Designing a nanobody against an Acidobacteriota response regulatory domain-containing protein

The target is a response regulatory domain-containing protein from Acidobacteriota, or possibly one domain of it.

Target sequence: MSTRPRRDRPLVLIVDDDLASRELLASYLEPEGYAVVIVSSGTAAIEEARRLLPDLVVTDVLMPGHGGLQTLFVLRNMPETSEIPAIVVSGISPRILDLMPAAAYLVKPVERQKFVETVLNCLNFPSAKKPDRLPH

Starting nanobody, numbered sequentially along the chain: QVQLVESGGGLVRTGGSLRLSCAASGSSTYGYLFKWYRQAPGLQREWIATIADEEILSYASSVEGRFTGSRENEETVYLYLNNLEPEDTAVYYCEVLDFDTFESYWGQGTQVTVSS

Modelled complex:
């Protein structure tokens, strides 16, 4: 029995402080039949993830304050959200992402077909079944 | 390197209260996440609380409603242990996770003993 709500429409939480970016990603997902919730900060992402228990988090790395990596770090260290898979989207080199395991990593600008395929794979083959500790 | 100072343990009667503290010292741009664990003799270490900031707190069901975490500042957290029972007897550990490096550090533990 799953510890998260079972849904007919998978719920994706998009975390990005850039309006154009989050509108683009939402425009890729909504036609595919996903429910999408959008937040623009790490704090809001943590609050909504705890409240909604989404099936997937898609987060940008570079945000003021709690960035995407810090956001995932918090989620991974709370039992109620630690199993939620995450996709990290970044406009910077993948090498900075060596510090944080995630279900997938995508580099901006994100191509529609690659994004949709990545989301589908993460929803069908969740990578967060081990106890989630960030690299230490 | 991050160094930890845990304190506040002791001997208390059933129904009593204690305040544990955990203070991290080090240099961190993004700060620290704190977790509390306990370990009774012969048992596995049990997670009991996470304190990510002043308003982002999570508790194990075994202590929810009786234990309360709080964050004094970026480097110090407290765990208030209320309505203590003999089953709460354990060594209590603080784990500090550095947001800069994603590394964790552990304290030496502080003994809590609850007598009937």
């Amino acid at each position: 029995m799953s510890t998260r709500p079972r849904r007919d429409r998978p719920l994706v939480l998009i975390v990005d402080d850039d309006l154009a970016s989050r509108e683009l990603l939402a425009s890729y997902l909504e036609p595919e039949g996903y429910a999408v919730v959008i937040v623009s900060s790490g704090t809001a992402a943590i609050e909504e993830a705890r409240r909604l228990l989404p099936d997937l988090v898609v987060t940008d790395v570079l945000m003021p304050g709690h960035g995407g990596l810090q956001t995932l770090f918090v989620l991974r260290n709370m039992p109620e959200t630690s199993e939620i898979p995450a996709i990290v989207v970044s406009g910077i080199s993948p090498r900075i992402l060596d510090l944080m395991p995630a279900a997938a990593y995508l580099v901006k600008p994100v191509e529609r077909q690659k994004f949709v395929e990545t989301v589908l794979n993460c929803l069908n083959f969740p990578s967060a079944k081990k106890p989630d500790r960030l690299p230490h | 390197q991050v160094q930890l100072v845990e304190s506040g343990g002791g001997l208390v009667r059933t129904g009593g209260s204690l305040r544990l503290s955990c203070a991290a010292s080090g240099s961190s741009t993004y700060g620290y996440l704190f977790k509390w664990y306990r370990q009774a003799p012969g048992l596995q270490r049990e997670w009991i609380a996470t304190i990510a900031d002043e308003e982002i707190l999570s508790y194990a069901s075994s202590v929810e409603g009786r234990f309360t975490g709080s964050r004094e500042n970026e480097e110090t957290v407290y765990l208030y242990l209320n309505n203590l029972e003999p089953e709460d007897t354990a060594v209590y550990y603080c784990e500090v996770l550095d947001f800069d490096t994603f590394e964790s550090y552990w304290g030496q533990g502080t003994q809590v003993t609850v007598s009937s």

All structures and effects described here come from prediction rather than measurement, and real binding may differ.

Mutant 1. With T50->Q in CDR2 and L97->D in CDR3 installed, the nanobody is predicted to be an inferior binder. In the starting design, which is the first parent sequence, T50 hydrogen bonds to the backbone of target N77 and L97 rests against target F73. The mutant cannot be placed reliably on the target, so there are no new contacts to inspect. Glutamine may be too long for threonine's hydrogen bond, and aspartate puts a charge where a hydrophobic side chain met an aromatic ring. Either could be responsible, and both swaps are dropped.

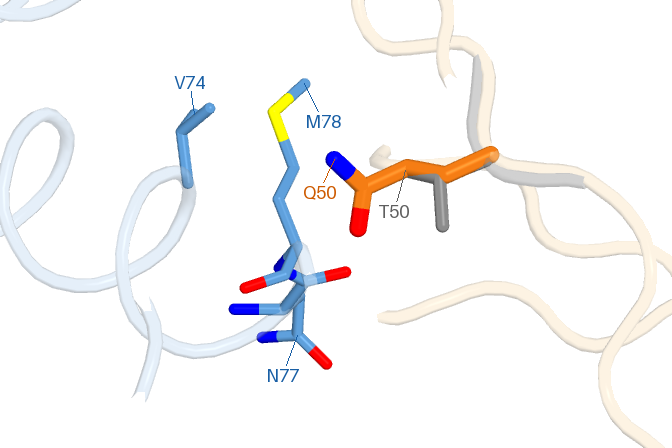
The T50->Q swap, overlaid on the parent's pose near target V74, N77 and M78, with the old side chain in gray, the new one in orange and target residues in blue. Dashes in these pictures mark polar contacts in a single prediction; the description keeps to bonds found in a majority of the models.

Mutant 2. According to the structural model, S58->N in CDR2 together with F102->L in CDR3 decreases binding to the target. The parent's S58 hydrogen bonds to target E80, while its F102 lies against a hydrophobic patch made of target L69, F73, L99 and M100. The model finds no convincing arrangement for the mutant complex. Asparagine is still polar but bulkier than serine, and leucine is still hydrophobic but lacks the broad ring. This pairing cannot tell us which difference matters, and the parent sequence stays.

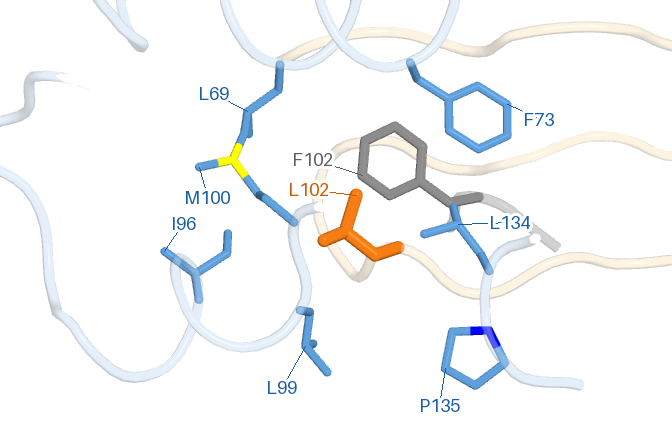
The F102->L swap, with nearby target residues including L69, F73, L99 and M100.

Mutant 3. The F102->M variant, modelled in complex with the target, is seemingly a weaker binder. This time the CDR3 phenylalanine changes alone, and its contacts with target L69, F73, L99 and M100 give way to an uncertain pose. Methionine is hydrophobic and of similar bulk, but it is a flexible chain where phenylalanine is a rigid, flat ring. The patch therefore appears to need a particular shape as well as a nonpolar partner. F102 is retained.

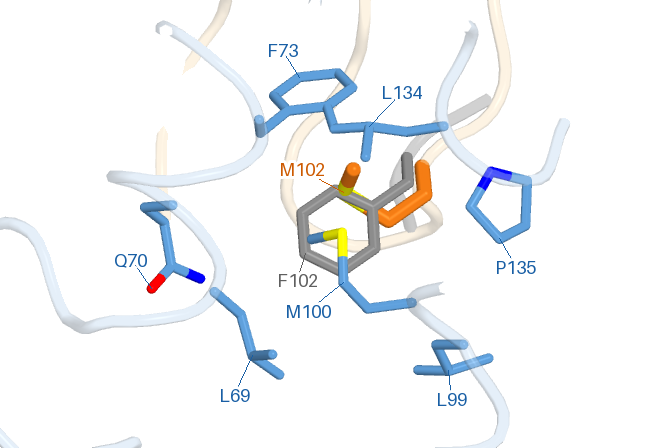
The F102->M swap, overlaid on the parent's pose among target L69, Q70, F73, L99 and M100.

Mutant 4. In the prediction, L33->I in CDR1 renders the binder less sticky toward the target. L33 lies against V74 and N77 on a target helix, whereas the isoleucine version has no dependable placement. The two side chains contain the same atoms, but isoleucine branches right beside the backbone, which changes both its outline and the conformations it prefers. A close fit to leucine's shape would explain why so conservative a swap is not tolerated. The parent sequence is unchanged.

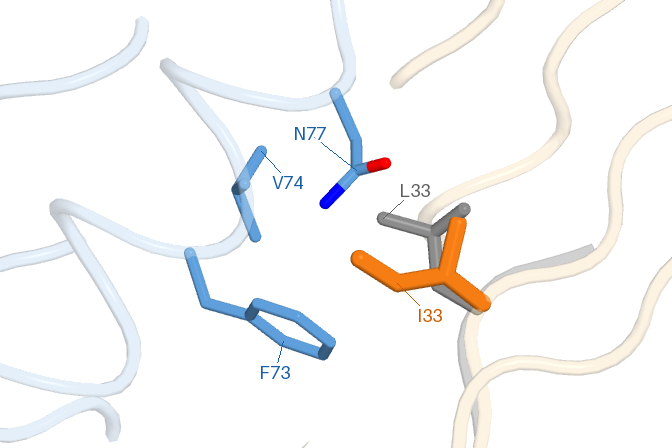
The L33->I swap beside target F73, V74 and N77.

Mutant 5. With E55->R installed in CDR2, the nanobody is expected to be a superior binder. E55 makes no consistent contact with the target, but R55 forms a salt bridge with E47 on a target helix. The likely benefit is electrostatic, since a negative charge near a target glutamate becomes a positive one on a side chain long enough to reach it. Elsewhere, binder F99 picks up contact with target H66. This mutant becomes the parent sequence.

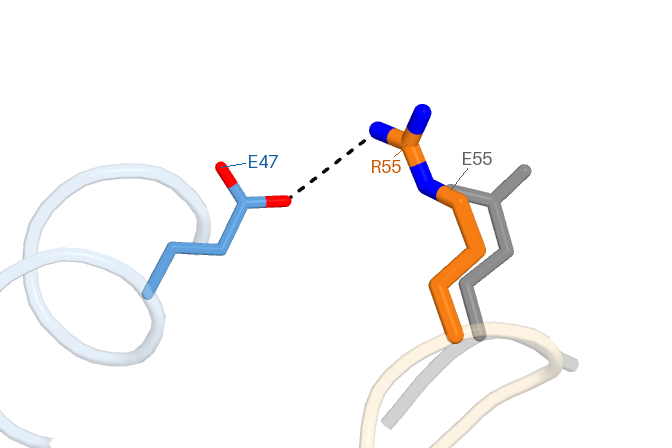
The E55->R swap and target E47.

Mutant 6. According to the structural model, I56->F combined with S58->D, both in CDR2, sharply decreases binding. In the parent, I56 nestles against target I46 and M78, and S58 touches M78 while hydrogen bonding to E80. No trustworthy pose emerges for the mutant. Phenylalanine may be too large for the space isoleucine fills, and aspartate would replace a hydrogen bond donor with a negative charge facing the negative E80. The two effects cannot be separated here, and neither swap is kept.

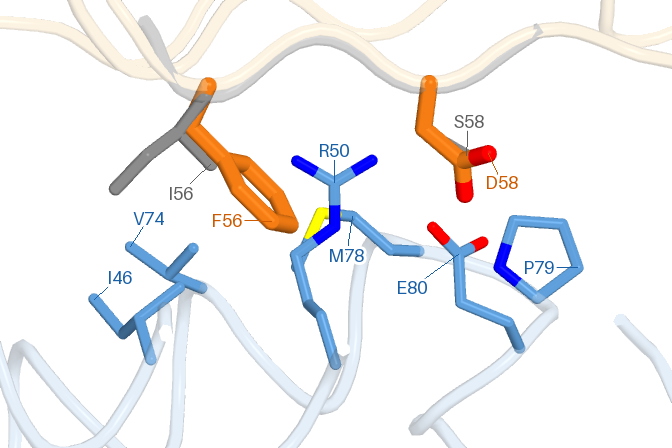
The I56->F and S58->D swaps, overlaid on the parent's pose near target I46, R50, M78 and E80.

Mutant 7. The variant carrying Y30->N in CDR1 and A52->Y in CDR2, modelled with the target, is seemingly a stronger binder. Y30 only grazes target G65, H66 and Q70, and N30 just brushes Q70. The contacts change more at position 52, where alanine reaches only target V74, while tyrosine lies against I46, H66 and V74 and hydrogen bonds to H66. Around it, binder T50 gains packing on target N77, binder F99 loses target H66 and F73, and binder F102 loses target L99. A ring filling unused space is a plausible source of the gain, though neither swap is tested alone. Both enter the parent sequence.

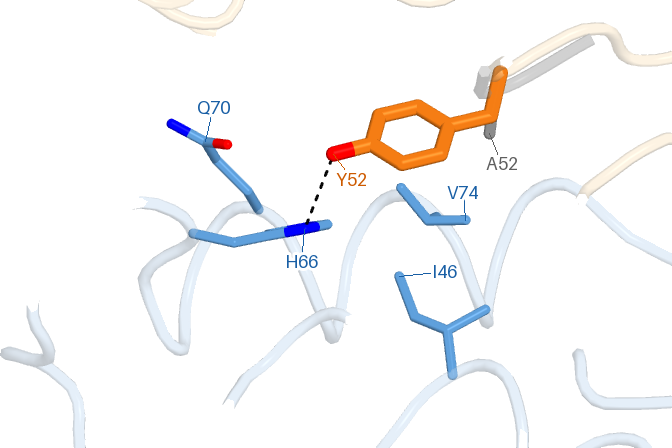
The A52->Y swap among target I46, H66, Q70 and V74.

Mutant 8. In the model, F102->Q in CDR3 renders the binder much less sticky toward the target. In the current parent, F102 contacts target L69 and F73, and glutamine keeps only F73. Binder F99 regains its contact with F73, while binder T50 stops packing against target N77. A polar amide is probably a poor cover for this hydrophobic surface. Since methionine also fares worse here, the simplest reading is that the site favors an aromatic ring. F102 stays.

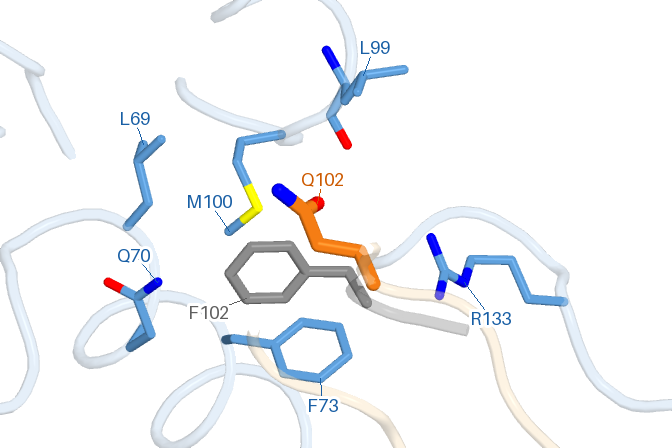
The F102->Q swap, with nearby target residues including L69, Q70, F73 and M100.

Mutant 9. With Y52->E installed in CDR2, the nanobody is predicted to be a far inferior binder. The tyrosine packs against target I46, H66 and V74 and hydrogen bonds to H66, but with glutamate the model cannot settle on a bound arrangement. Glutamate can accept hydrogen bonds, yet it offers little nonpolar surface, and placing its charge against isoleucine and valine would mean giving up favorable contact with water. That would explain why the site accommodates uncharged alanine and tyrosine more readily. The parent sequence keeps Y52.

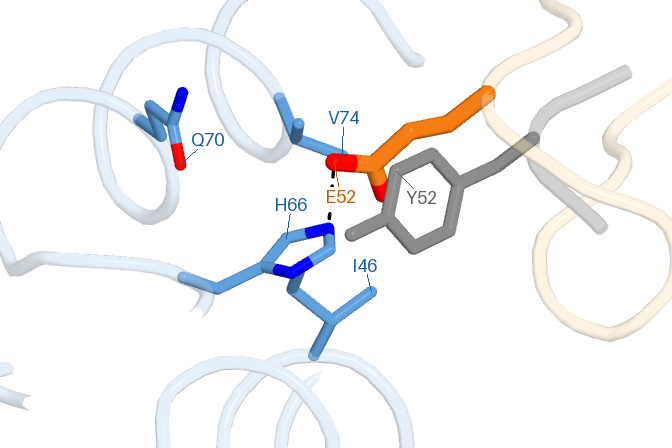
The Y52->E swap among target I46, H66, Q70 and V74.

Mutant 10. According to the structural model, F99->L in CDR3 greatly increases binding to the target. In the parent, F99 packs only against target Q70. The new leucine packs against target F73, and its backbone hydrogen bonds to Q70. CDR1 also engages, with binder N30 now packing on target H66 and Q70 and making a backbone hydrogen bond to H66, although binder T50 loses its packing on target N77. Perhaps the smaller hydrophobic side chain lets both loops settle closer to the target now that Y52 occupies the space by H66. This mutant becomes the parent sequence.

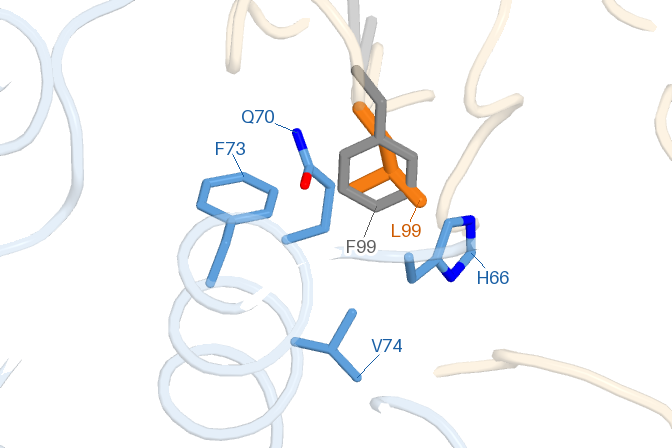
The F99->L swap beside target H66, Q70, F73 and V74.

Mutant 11. The L33->P variant, modelled in complex with the target, is seemingly a much weaker binder. The parent's CDR1 leucine still sits on target V74 and N77, and the proline mutant has no credible pose. Proline has a shorter reach, lacks a backbone NH and restricts the chain's geometry, so it may both remove the packing and distort this part of the nanobody. Together with the isoleucine result, this suggests that leucine's reach and backbone preferences suit the position. L33 is retained.

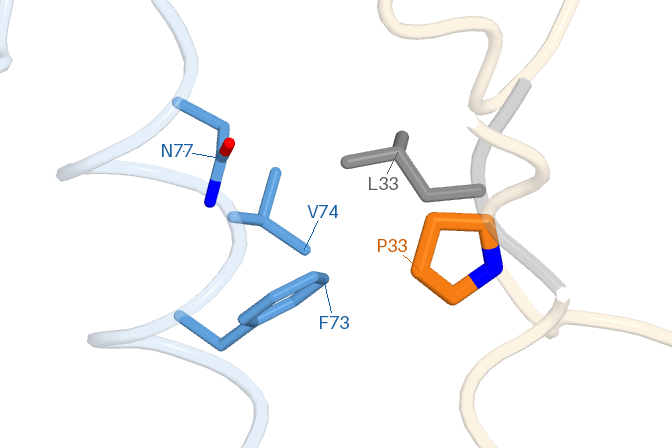
The L33->P swap beside target F73, V74 and N77.

Mutant 12. In the prediction, S58->K in CDR2 renders the binder far less sticky toward the target. Serine touches target M78 and hydrogen bonds to E80, while the lysine version cannot be positioned with any certainty. On charge alone, lysine looks like a good partner for E80. However, serine is already close enough to reach that glutamate, so a much longer side chain may overshoot it or crowd the target loop, and target R50 is also nearby. Opposite charges help only if the geometry lets them meet. The swap is discarded.

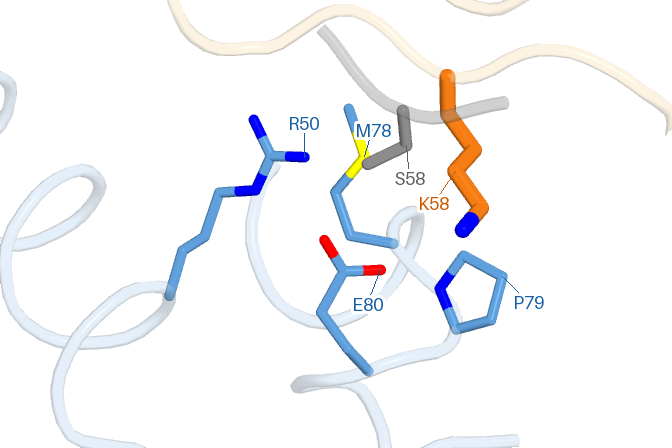
The S58->K swap near target R50, M78, P79 and E80.

Mutant 13. With S58->N installed, this time alone, the nanobody is expected to be an inferior binder. Like serine at this CDR2 position, asparagine touches target M78 and hydrogen bonds to E80, and it adds some packing against E80. The contacts therefore do not explain the decline. Every replacement tried at position 58 is larger than serine, so limited room is a reasonable guess. The parent sequence stays as it is.

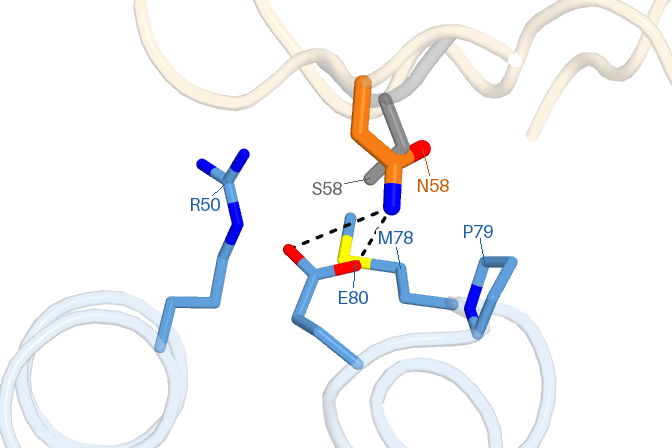
The S58->N swap near target R50, M78, P79 and E80.

Mutant 14. According to the structural model, L99->N in the binder's CDR3 strongly decreases binding. Asparagine keeps both the backbone hydrogen bond to target Q70 and the contact with target F73, so the local contacts look unchanged. The differences lie further off: binder N30 loses its backbone hydrogen bond to target H66, binder L33 loses target V74, and binder Y52 loses a hydrogen bond it makes to target T43 in the parent. Binder S58 gains one to target R50. Asparagine is near leucine in size but polar, so it probably sits less well on F73 and loosens the surrounding fit. Leucine is kept.

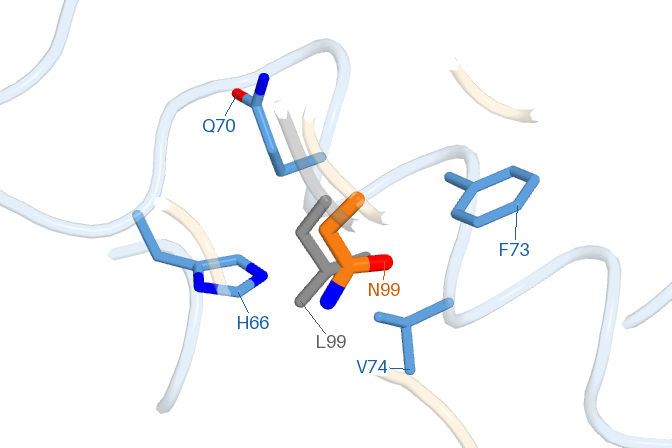
The binder's L99->N swap beside target H66, Q70, F73 and V74.

Mutant 15. The I56->K variant, modelled with the target, is seemingly a much weaker binder. In the parent, this CDR2 isoleucine is tucked among target I46, E47, R50 and M78, whereas lysine leaves the pose unresolved. Although E47 offers an opposite charge, it is already paired with binder R55, and lysine would bring its own charge close to R50 and to hydrophobic I46 and M78. A compact nonpolar residue appears to suit the site better, and I56 remains.

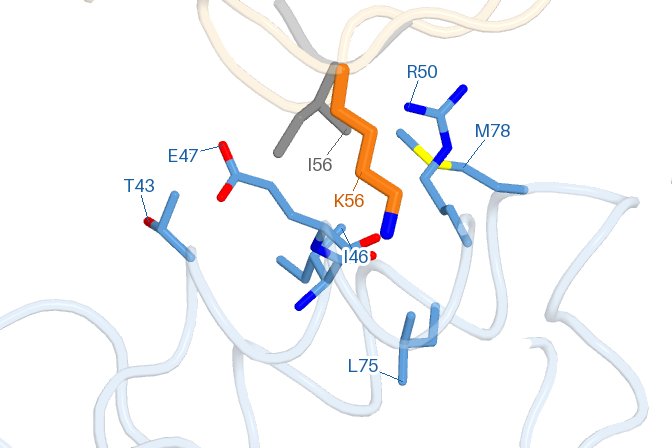
The I56->K swap, overlaid on the parent's pose among target residues including I46, E47, R50 and M78.

The best design overall is mutant 10, which carries Y30->N, A52->Y, E55->R and F99->L. It is predicted to bind far better than the starting nanobody, and the model is confident about its interface.

Final sequence: QVQLVESGGGLVRTGGSLRLSCAASGSSTNGYLFKWYRQAPGLQREWIATIYDERILSYASSVEGRFTGSRENEETVYLYLNNLEPEDTAVYYCEVLDLDTFESYWGQGTQVTVSS

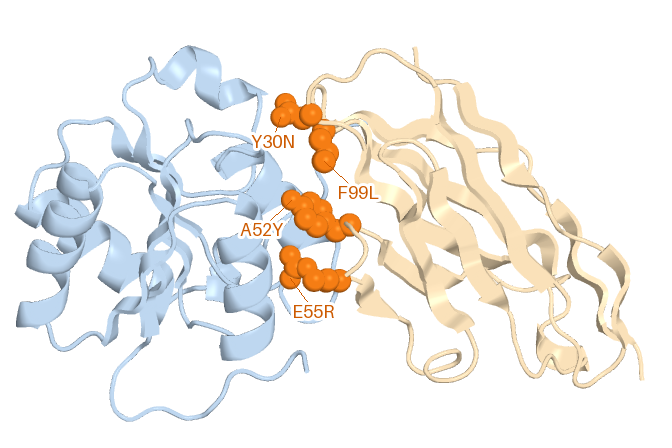
The whole final complex, with the target in pale blue, the binder in pale orange and the side chains that differ from the start as orange spheres.

The predictions favor a binder that covers the target helix running from L69 to N77 with well-fitted hydrophobic side chains. That means an aromatic ring at binder position 102 against target L69, F73 and M100, leucines at 97 and 99 against target F73, and leucine at 33 against target V74 and N77. In CDR2, they favor a tyrosine at 52 that packs between target I46, H66 and V74 and hydrogen bonds to T43 and H66, along with a compact isoleucine at 56 against target I46 and M78.

Polar contacts complete the modelled interface. A positive R55 pairs with target E47, a small S58 reaches target E80, and K35 and T50 hydrogen bond to target N77. The backbones of binder N30, L57 and L99 bond to target H66, R50 and Q70, respectively, while framework W47 rests on target P79. Of these, K35, W47 and L57 are never varied, and positions 30, 50 and 97 change only alongside other swaps, so their preferences are less certain.

The predictions argue against charged residues at binder positions 52 and 56, polar amides at 99 and 102, side chains larger than serine at 58, and isoleucine or proline at 33. Hydrophobicity alone is not enough, because size and shape matter at each site: the model prefers phenylalanine to methionine at 102 but, with Y52 in place, leucine to phenylalanine at 99.